Design review of a minibinder against GreA

The target is GreA from Mycoplasmatota, a transcription elongation factor that helps stalled RNA polymerase resume its work. The modelled binding site is made largely of loops, with parts of helices and strands, and combines nonpolar side chains, accessible backbone and several glutamates.

The target sequence, which may represent one domain of the protein, is: MELNKNYLTQEGFKQLEKELENLIQVKRPEIIRLLQEARDQGDLSENADYDAAKAQQGEIETRIAEIQDILANAKLISDHQAKTKVTKVSLGSTVEIYDYSSKSNEKYTIVGTLEANPEEHKISNESPLALAIYGRLIGDECDVVGIEVPYRVKILKISNR

The starting binder, a helical design of 63 residues, is: MSERERRRREFILRRLQKTWALAGPNREANGRAARKLRAPPEEYEELMAQIRREWREARRRAQ

Folding the sequences together gives this model.
Amino acid sequence: MELNKNYLTQEGFKQLEKELENLIQVKRPEIIRLLQEARDQGDLSENADYDAAKAQQGEIETRIAEIQDILANAKLISDHQAKTKVTKVSLGSTVEIYDYSSKSNEKYTIVGTLEANPEEHKISNESPLALAIYGRLIGDECDVVGIEVPYRVKILKISNR
Amino acid sequence: MSERERRRREFILRRLQKTWALAGPNREANGRAARKLRAPPEEYEELMAQIRREWREARRRAQ
């Protein structure tokens, strides 16, 4: 199973839409005017203001294309998230568990395998622990299996930002 | 294999399994754990192959 790389929250989606609107409606017309004004001033071969404006135009167009691509792919992912009214463990959840074998509380964030880092409390969605608790609710007791010494955990808290 | 060597190998295996329980197939995290344990490269590959085999088998049975 491959991790979706354009996963966005609803807030993140709205923020990118707002940035895109500003780029298209404000920044792009502004740079076009600036380039026209620089061009009207004569010889462009030694015009530092023109060169800087042209570089900025490239940056603006690149960012617009990036955001459009992100939003196109993320729209499918956001639709899956729009219905997370039930507090279940899912990708991106931060989960506090009680580990019965160590008799301690542990807090982890479920991330994709490439982002996993136990030292930062980020567990892979493909890991034995993540698979045991995925889709579960607060209060559920889960067995972490598929390893030599299985252990039991209880879900104490779920945060699905 | 001496008793001391067997205990060391078992200790390394258990520590790698703990990392696997959290990181899954993440190569960097498992490799970092092996380096901290000073596991020889050949031994590390053998132990990780064992962990992967047991994990695949356990998942297959759960289906």
């Amino acid at each position: 199973m491959e991790l979706n790389k354009n996963y966005l929250t609803q807030e993140g989606f709205k923020q990118l839409e707002k940035e895109l609107e500003n780029l298209i409606q404000v920044k792009r017309p502004e740079i076009i005017r600036l380039l026209q004004e620089a061009r009207d001033q004569g010889d462009l071969s030694e015009n530092a203001d023109y060169d800087a404006a042209k570089a900025q135009q490239g940056e603006i167009e690149t960012r617009i294309a990036e955001i459009q691509d992100i939003l196109a792919n993320a729209k499918l992912i956001s639709d899956h998230q729009a219905k997370t009214k039930v507090t279940k463990v899912s990708l991106g959840s931060t989960v506090e568990i009680y580990d019965y074998s160590s008799k301690s509380n542990e807090k982890y964030t479920i991330v994709g395998t490439l982002e996993a880092n136990p030292e930062e409390h980020k567990i892979s969605n493909e890991s034995p622990l993540a698979l045991a608790i995925y889709g579960r609710l607060i209060g559920d007791e889960c067995d972490v299996v598929g390893i030599e010494v299985p252990y039991r955990v209880k879900i104490l808290k779920i945060s699905n930002r | 294999m001496s008793e001391r060597e067997r205990r060391r190998r078992e200790f390394i295996l258990r520590r790698l399994q703990k990392t696997w329980a959290l990181a899954g197939p993440n190569r960097e995290a498992n490799g970092r754990a092996a380096r901290k344990l000073r596991a020889p490269p050949e031994e590390y590959e053998e132990l990780m192959a064992q962990i992967r085999r047991e994990w695949r088998e356990a998942r297959r049975r759960a289906q």

All structures and binding outcomes here come from computed models of the complex, and none is measured.

In the starting model, binder residues Trp20 to Ala23, at the end of helix 1, lie against a target surface that includes Tyr108, Pro118, Ile123, Pro128 and Leu129. The following binder loop reaches target Thr113 and Glu126. On helix 2, binder Arg32 and Lys36 form salt bridges with target Glu119, while helix 3 passes over target Gly146. Each trial mutates the best design so far, called the template, and is compared with it.

Trial 1 is Trp55Leu, in helix 3, where the tryptophan rests against target Pro128, Leu131 and Gly146. Relative to the template, predicted binding deteriorates sharply, and Trp55 stays. The variant cannot be placed reliably on the target. Leucine is probably too small to span the surface that the broad indole ring covers.

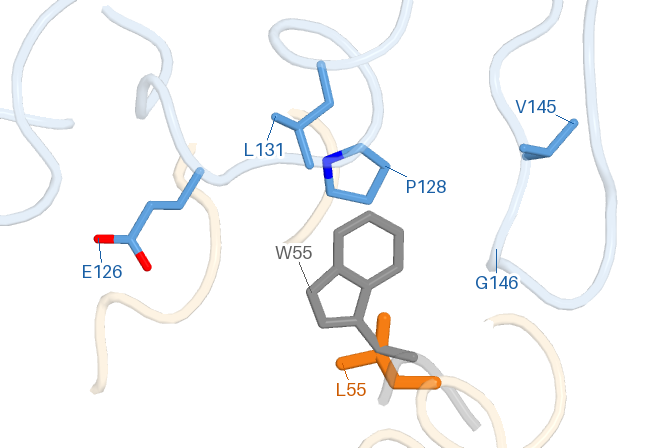
Trp55Leu is overlaid on the template's pose, with the old side chain gray, the new one orange, and target Glu126, Pro128, Leu131, Val145 and Gly146 blue. Dashes in these pictures mark polar contacts in a single prediction; the description keeps to bonds found in a majority of the models.

Trial 2, Gln17Met, changes a helix 1 residue that only grazes target Glu148. Set against the template, the variant is predicted to bind far more weakly and is dropped. No dependable binding arrangement emerges. A polar side chain may suit this spot beside a glutamate, but so faint a contact does not explain the size of the loss.

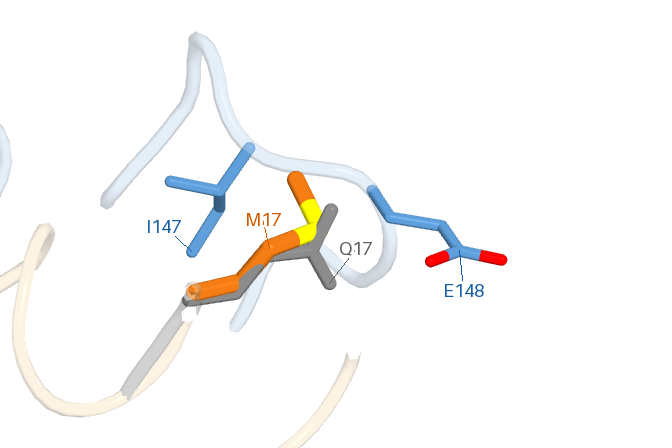
Gln17Met is shown with target Ile147 and Glu148.

Trial 3 is Ala21Val, in helix 1, where the alanine's backbone hydrogen bonds to target Ser127 and Leu129. With this mutation in the binder, predicted affinity rises, and the variant becomes the template. Valine keeps both bonds and adds packing against target Ile147 and Tyr151, although binder Leu22 loses its contact with target Leu129. The extra methyl groups likely fill nonpolar space that alanine leaves empty.

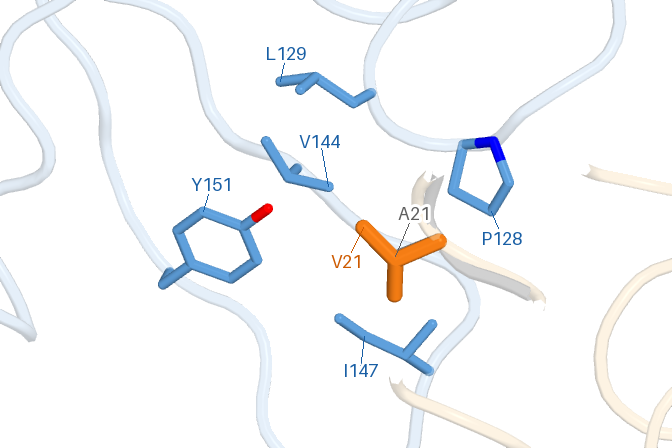
Ala21Val is shown with target Pro128, Leu129, Val144, Ile147 and Tyr151.

Trial 4, Val21Leu, lengthens the side chain that now meets target Ile147 and Tyr151. Versus the template, it is predicted to bind worse, so valine stays. Leucine keeps the same contacts and also packs against target Leu129, so lost contacts are not the explanation. The order of alanine, valine and leucine suggests a space best filled at valine's size.

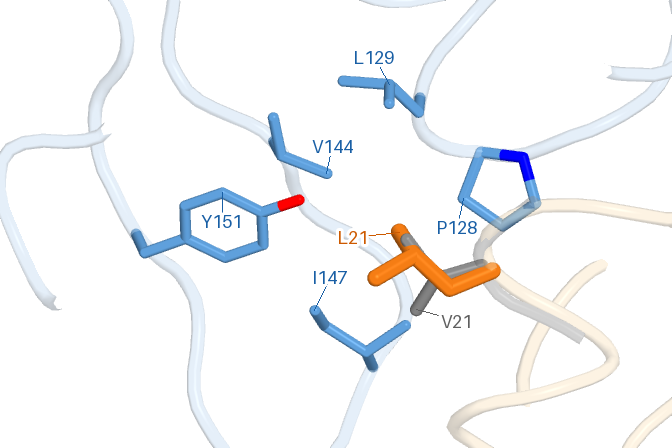
Val21Leu is shown with target Pro128, Leu129, Val144, Ile147 and Tyr151.

Trial 5 is Leu22Ala. This helix 1 leucine nestles among target Tyr108, Pro118 and Ile123, and its backbone hydrogen bonds to target Ser124 and Ser127. Relative to the template, modelled binding deteriorates greatly, and the mutation is rejected. The binder no longer has a well-defined position. Alanine presumably leaves a nonpolar hollow unfilled, which may also unsettle the backbone bonds.

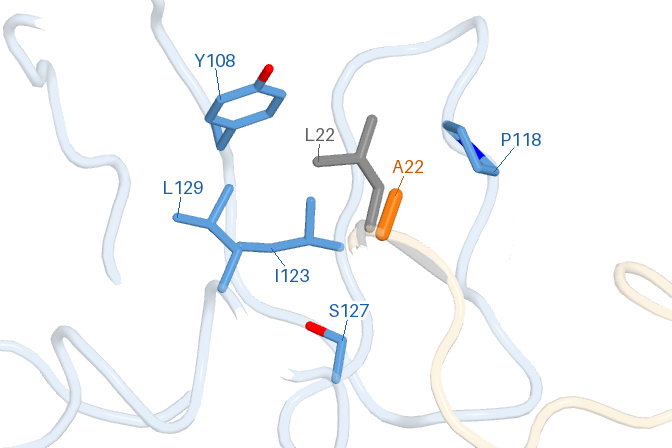
Leu22Ala is shown with target Tyr108, Pro118, Ile123, Ser127 and Leu129.

Trial 6, Arg59Leu, replaces a helix 3 arginine that just brushes target Leu131. Variant and template are predicted to bind about the same, and Arg59 stays. Leucine makes equally marginal contact, so the position seems too peripheral for a nonpolar side chain to pay off.

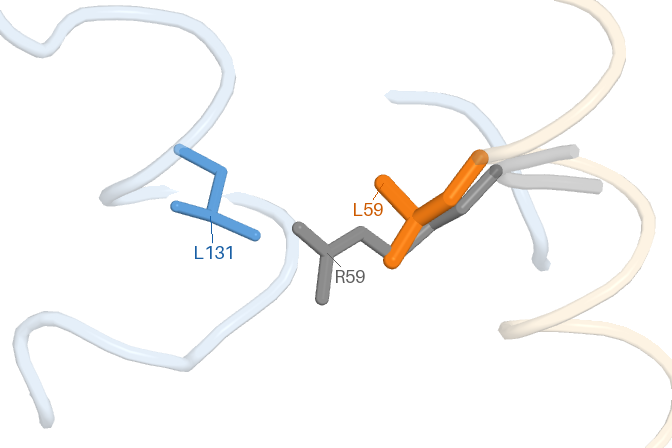
Arg59Leu is shown with target Leu131.

Trial 7, Leu22Tyr, puts an aromatic ring where leucine meets target Tyr108, Pro118 and Ile123. When tyrosine goes in, predicted affinity falls steeply, and the template is unchanged. The model gives no trustworthy placement. Taken with the alanine result, this suggests a pocket that needs filling but cannot take a long, rigid ring with a hydroxyl.

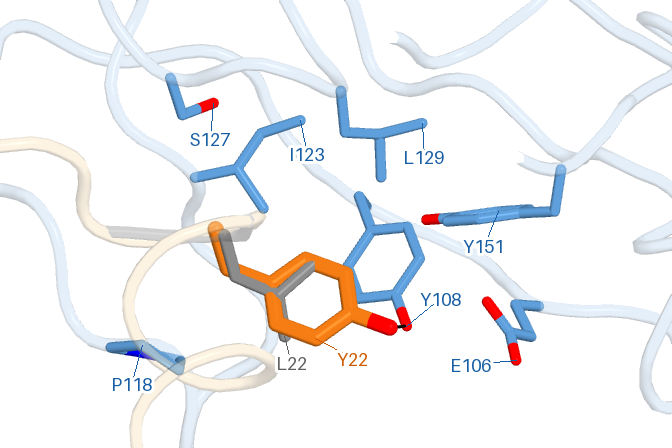
Leu22Tyr is shown with target Glu106, Tyr108, Pro118, Ile123, Ser127, Leu129 and Tyr151.

Trial 8 is Arg32Lys, in helix 2. In the current template, the arginine makes only glancing contact with target Asn117 and Glu119. Versus the template, the variant is expected to bind about equally well, and it is not carried forward. Lysine forms a salt bridge with target Glu119, but such a pair may gain little when water competes for both charges.

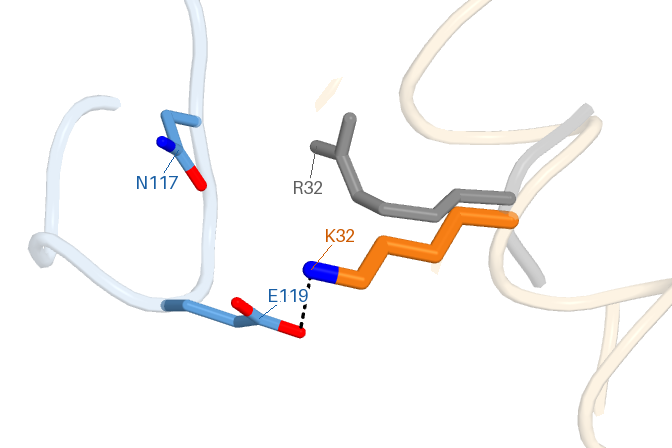
Arg32Lys is shown with target Asn117 and Glu119.

Trial 9 combines Glu54Gln and Ala58Ser in helix 3. The glutamate scarcely reaches target Gly146, while the alanine sits against it. Relative to the template, predicted binding improves, and both mutations are carried forward. Gln54 packs against target Ile147 and Ser58 stays on target Gly146, while binder Gln17 now leans on target Glu148 and hydrogen bonds to its backbone. Removing a negative charge near that glutamate may help, but neither mutation is tested alone, so the credit cannot be divided.

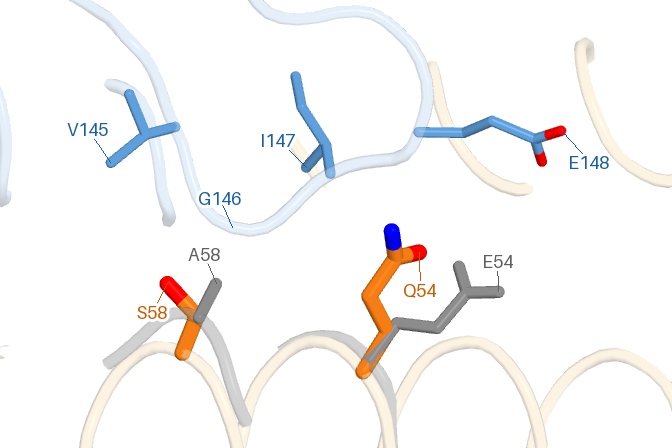
Glu54Gln and Ala58Ser are shown with target Val145, Gly146, Ile147 and Glu148, with the earlier binder overlaid on the new pose.

Trial 10 pairs Leu13Ala with Leu22Phe in helix 1. Leu13 lies at the fringe of target Glu148, and Leu22 occupies the pocket at target Tyr108, Pro118 and Ile123. Compared with the template, the variant is predicted to bind far more weakly, and neither mutation is kept. Its position on the target is uncertain. A poorly fitting ring would agree with the tyrosine result, though Leu13Ala may contribute.

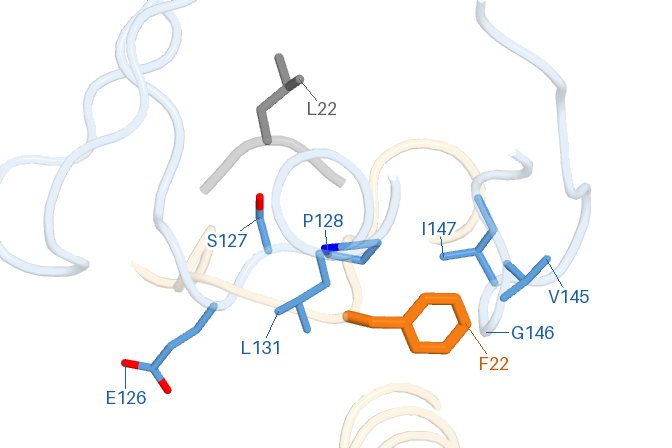
Leu22Phe is overlaid on the template's pose, with target Glu126, Ser127, Pro128, Leu131, Val145, Gly146 and Ile147 drawn.

Trial 11 is Asn26Ser, in the loop after helix 1. The asparagine hydrogen bonds to the backbone of target Thr113 and touches target Ala116. With serine in the binder, computed affinity rises, and this variant becomes the template. Serine keeps the bond and packs against Thr113 itself, and binder Leu22 regains target Leu129. Meanwhile, binder Gln17 and Val21 lose their hydrogen bonds to target Glu148 and Ser127, respectively, and binder Gln54 leaves target Ile147. The shorter side chain may let the loop seat well enough to outweigh those losses.

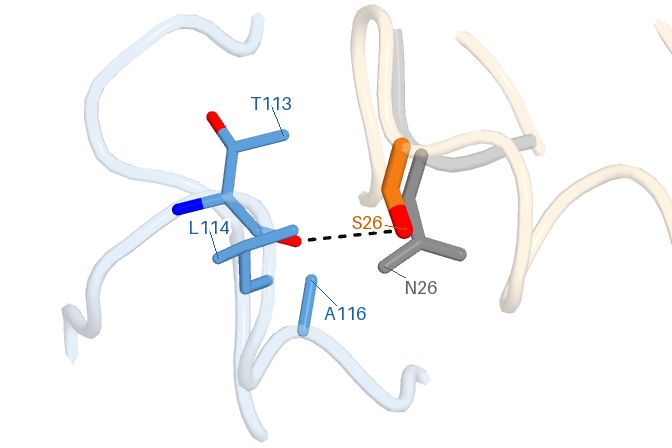
Asn26Ser is shown with target Thr113, Leu114 and Ala116.

Trial 12, Ser26His, replaces the serine that now lies against target Thr113. Versus the template, it is predicted to bind far worse, so serine stays. Histidine hydrogen bonds to the backbones of target Thr113 and Leu114 and packs against both and Ala116. Binder Gln54 and Ser58 also gain contacts, but binder Gln17 and Leu22 lose their packing with target Glu148 and Leu129, respectively. The bulky ring may shift the whole binder, which fits the preference for serine over asparagine.

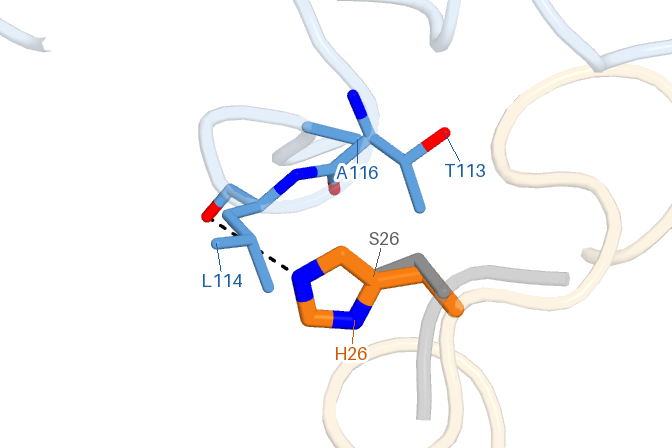
Ser26His is shown with target Thr113, Leu114 and Ala116.

Trial 13 repeats Leu22Tyr on the updated template, where leucine contacts target Leu129 as well as Tyr108, Pro118 and Ile123. Relative to this template, predicted binding deteriorates severely, and leucine is retained. Again no reliable complex emerges, suggesting that the intervening mutations have made no room for a ring.

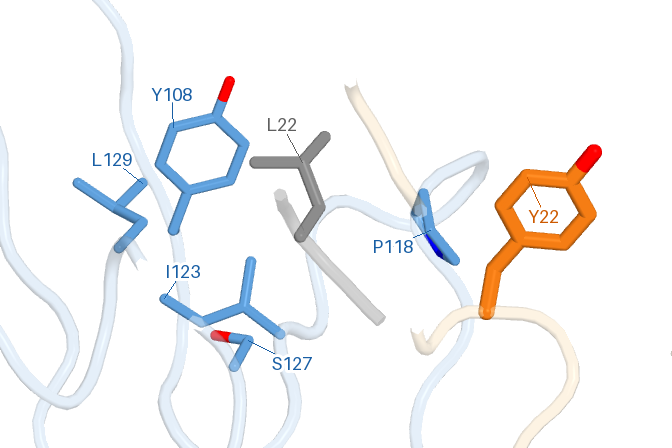
Leu22Tyr is overlaid on the template's pose beside target Tyr108, Pro118, Ile123, Ser127 and Leu129.

Trial 14 combines Gly24Asp in the loop with Ala29Ser in helix 2. The glycine skims target Ser124, Glu126, Ser127 and Pro128, and the alanine lightly meets target Ala116 and Pro118. Beside the template, the variant is predicted to bind much more weakly and is discarded. The model cannot settle on a placement. Aspartate could crowd the turn or repel target Glu126, but its effect cannot be separated from that of Ala29Ser.

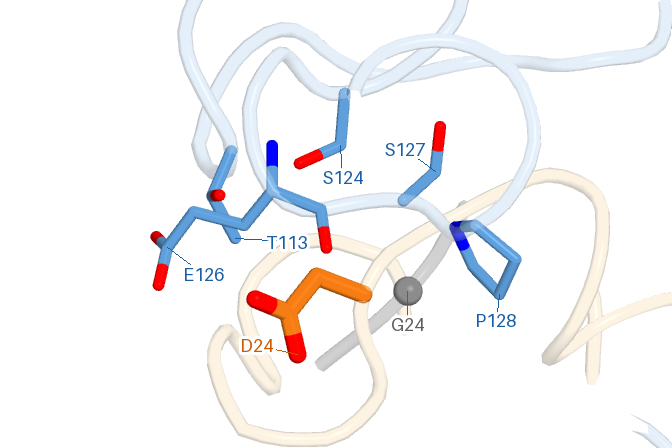
Gly24Asp is overlaid on the template's pose beside target Thr113, Ser124, Glu126, Ser127 and Pro128.

Trial 15 combines Thr19Gly in helix 1 with Arg32Ser in helix 2. The threonine has no consistent target contact, and the arginine only grazes target Ala116 and Asn117. With both mutations in the binder, predicted affinity falls sharply, and neither is kept. The bound position is unresolved, and the sparse original contacts do not explain why. Glycine might loosen the helix that presents binder residues 20 to 23, although either mutation could be responsible.

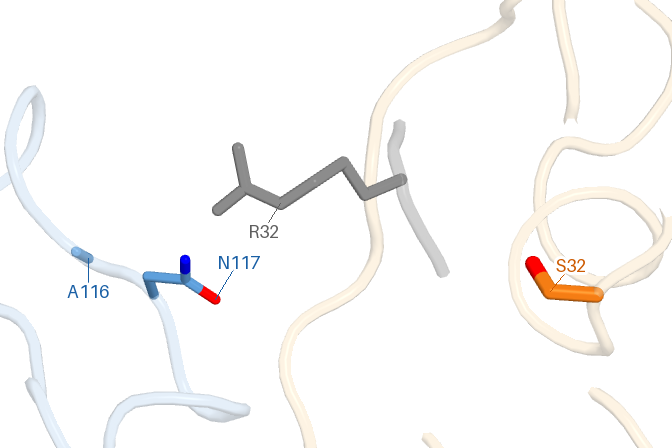
Arg32Ser is overlaid on the template's pose beside target Ala116 and Asn117.

Trial 16, Ser58Val, changes the helix 3 serine resting on target Gly146. Versus the template, it is predicted to bind worse, and serine stays. Valine reaches target Val145 as well, and binder Val21 recovers its bond to target Ser127, but binder Gln17 loses its packing with target Glu148. A branched side chain may be too bulky so close to the target loop, or less comfortable in the helix.

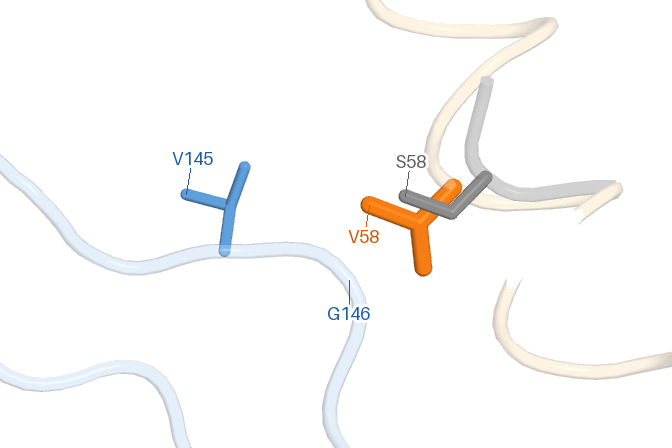
Ser58Val is shown with target Val145 and Gly146.

The best design overall comes from trial 11 and carries Ala21Val, Asn26Ser, Glu54Gln and Ala58Ser. It is predicted to bind far better than the starting binder, and its interface is modelled with confidence.

Its sequence is: MSERERRRREFILRRLQKTWVLAGPSREANGRAARKLRAPPEEYEELMAQIRRQWRESRRRAQ

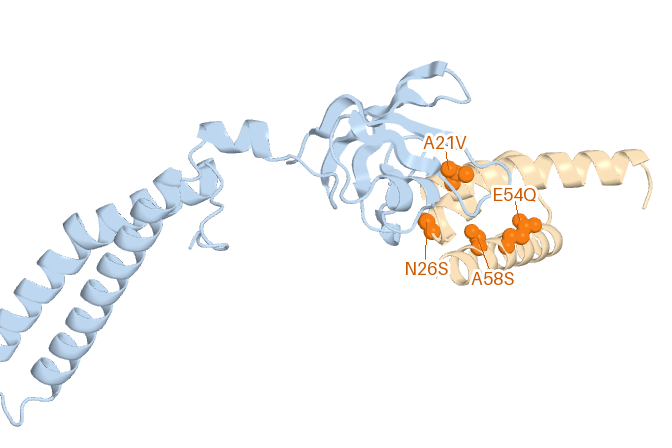
The final complex is shown with the target pale blue, the binder pale orange, and the side chains that differ from the start as orange spheres.

The predictions favor a binder built around closely fitted nonpolar side chains. Binder position 22 prefers leucine in the pocket of target Tyr108, Pro118, Ile123 and Leu129. Position 21 prefers valine against target Ile147 and Tyr151, and position 55 prefers tryptophan to leucine across target Pro128, Leu131 and Gly146. Backbone hydrogen bonds from binder positions 21 and 22 to target Leu129, Ser124 and Ser127 accompany this packing. Binder Trp20, Ala23, Pro25 and Lys36 also make contacts, but no substitutes are tested there.

Around that core, the models favor a small serine at binder position 26, glutamine at 17, and Gln54 with Ser58 as a pair. They show no gain from lysine at 32 or leucine at 59. They argue against alanine or an aromatic ring at 22 and extra bulk at 21, 26 or 58, even when it adds contacts. Aspartate at 24 and glycine at 19 also look risky, though the evidence comes only from double mutations.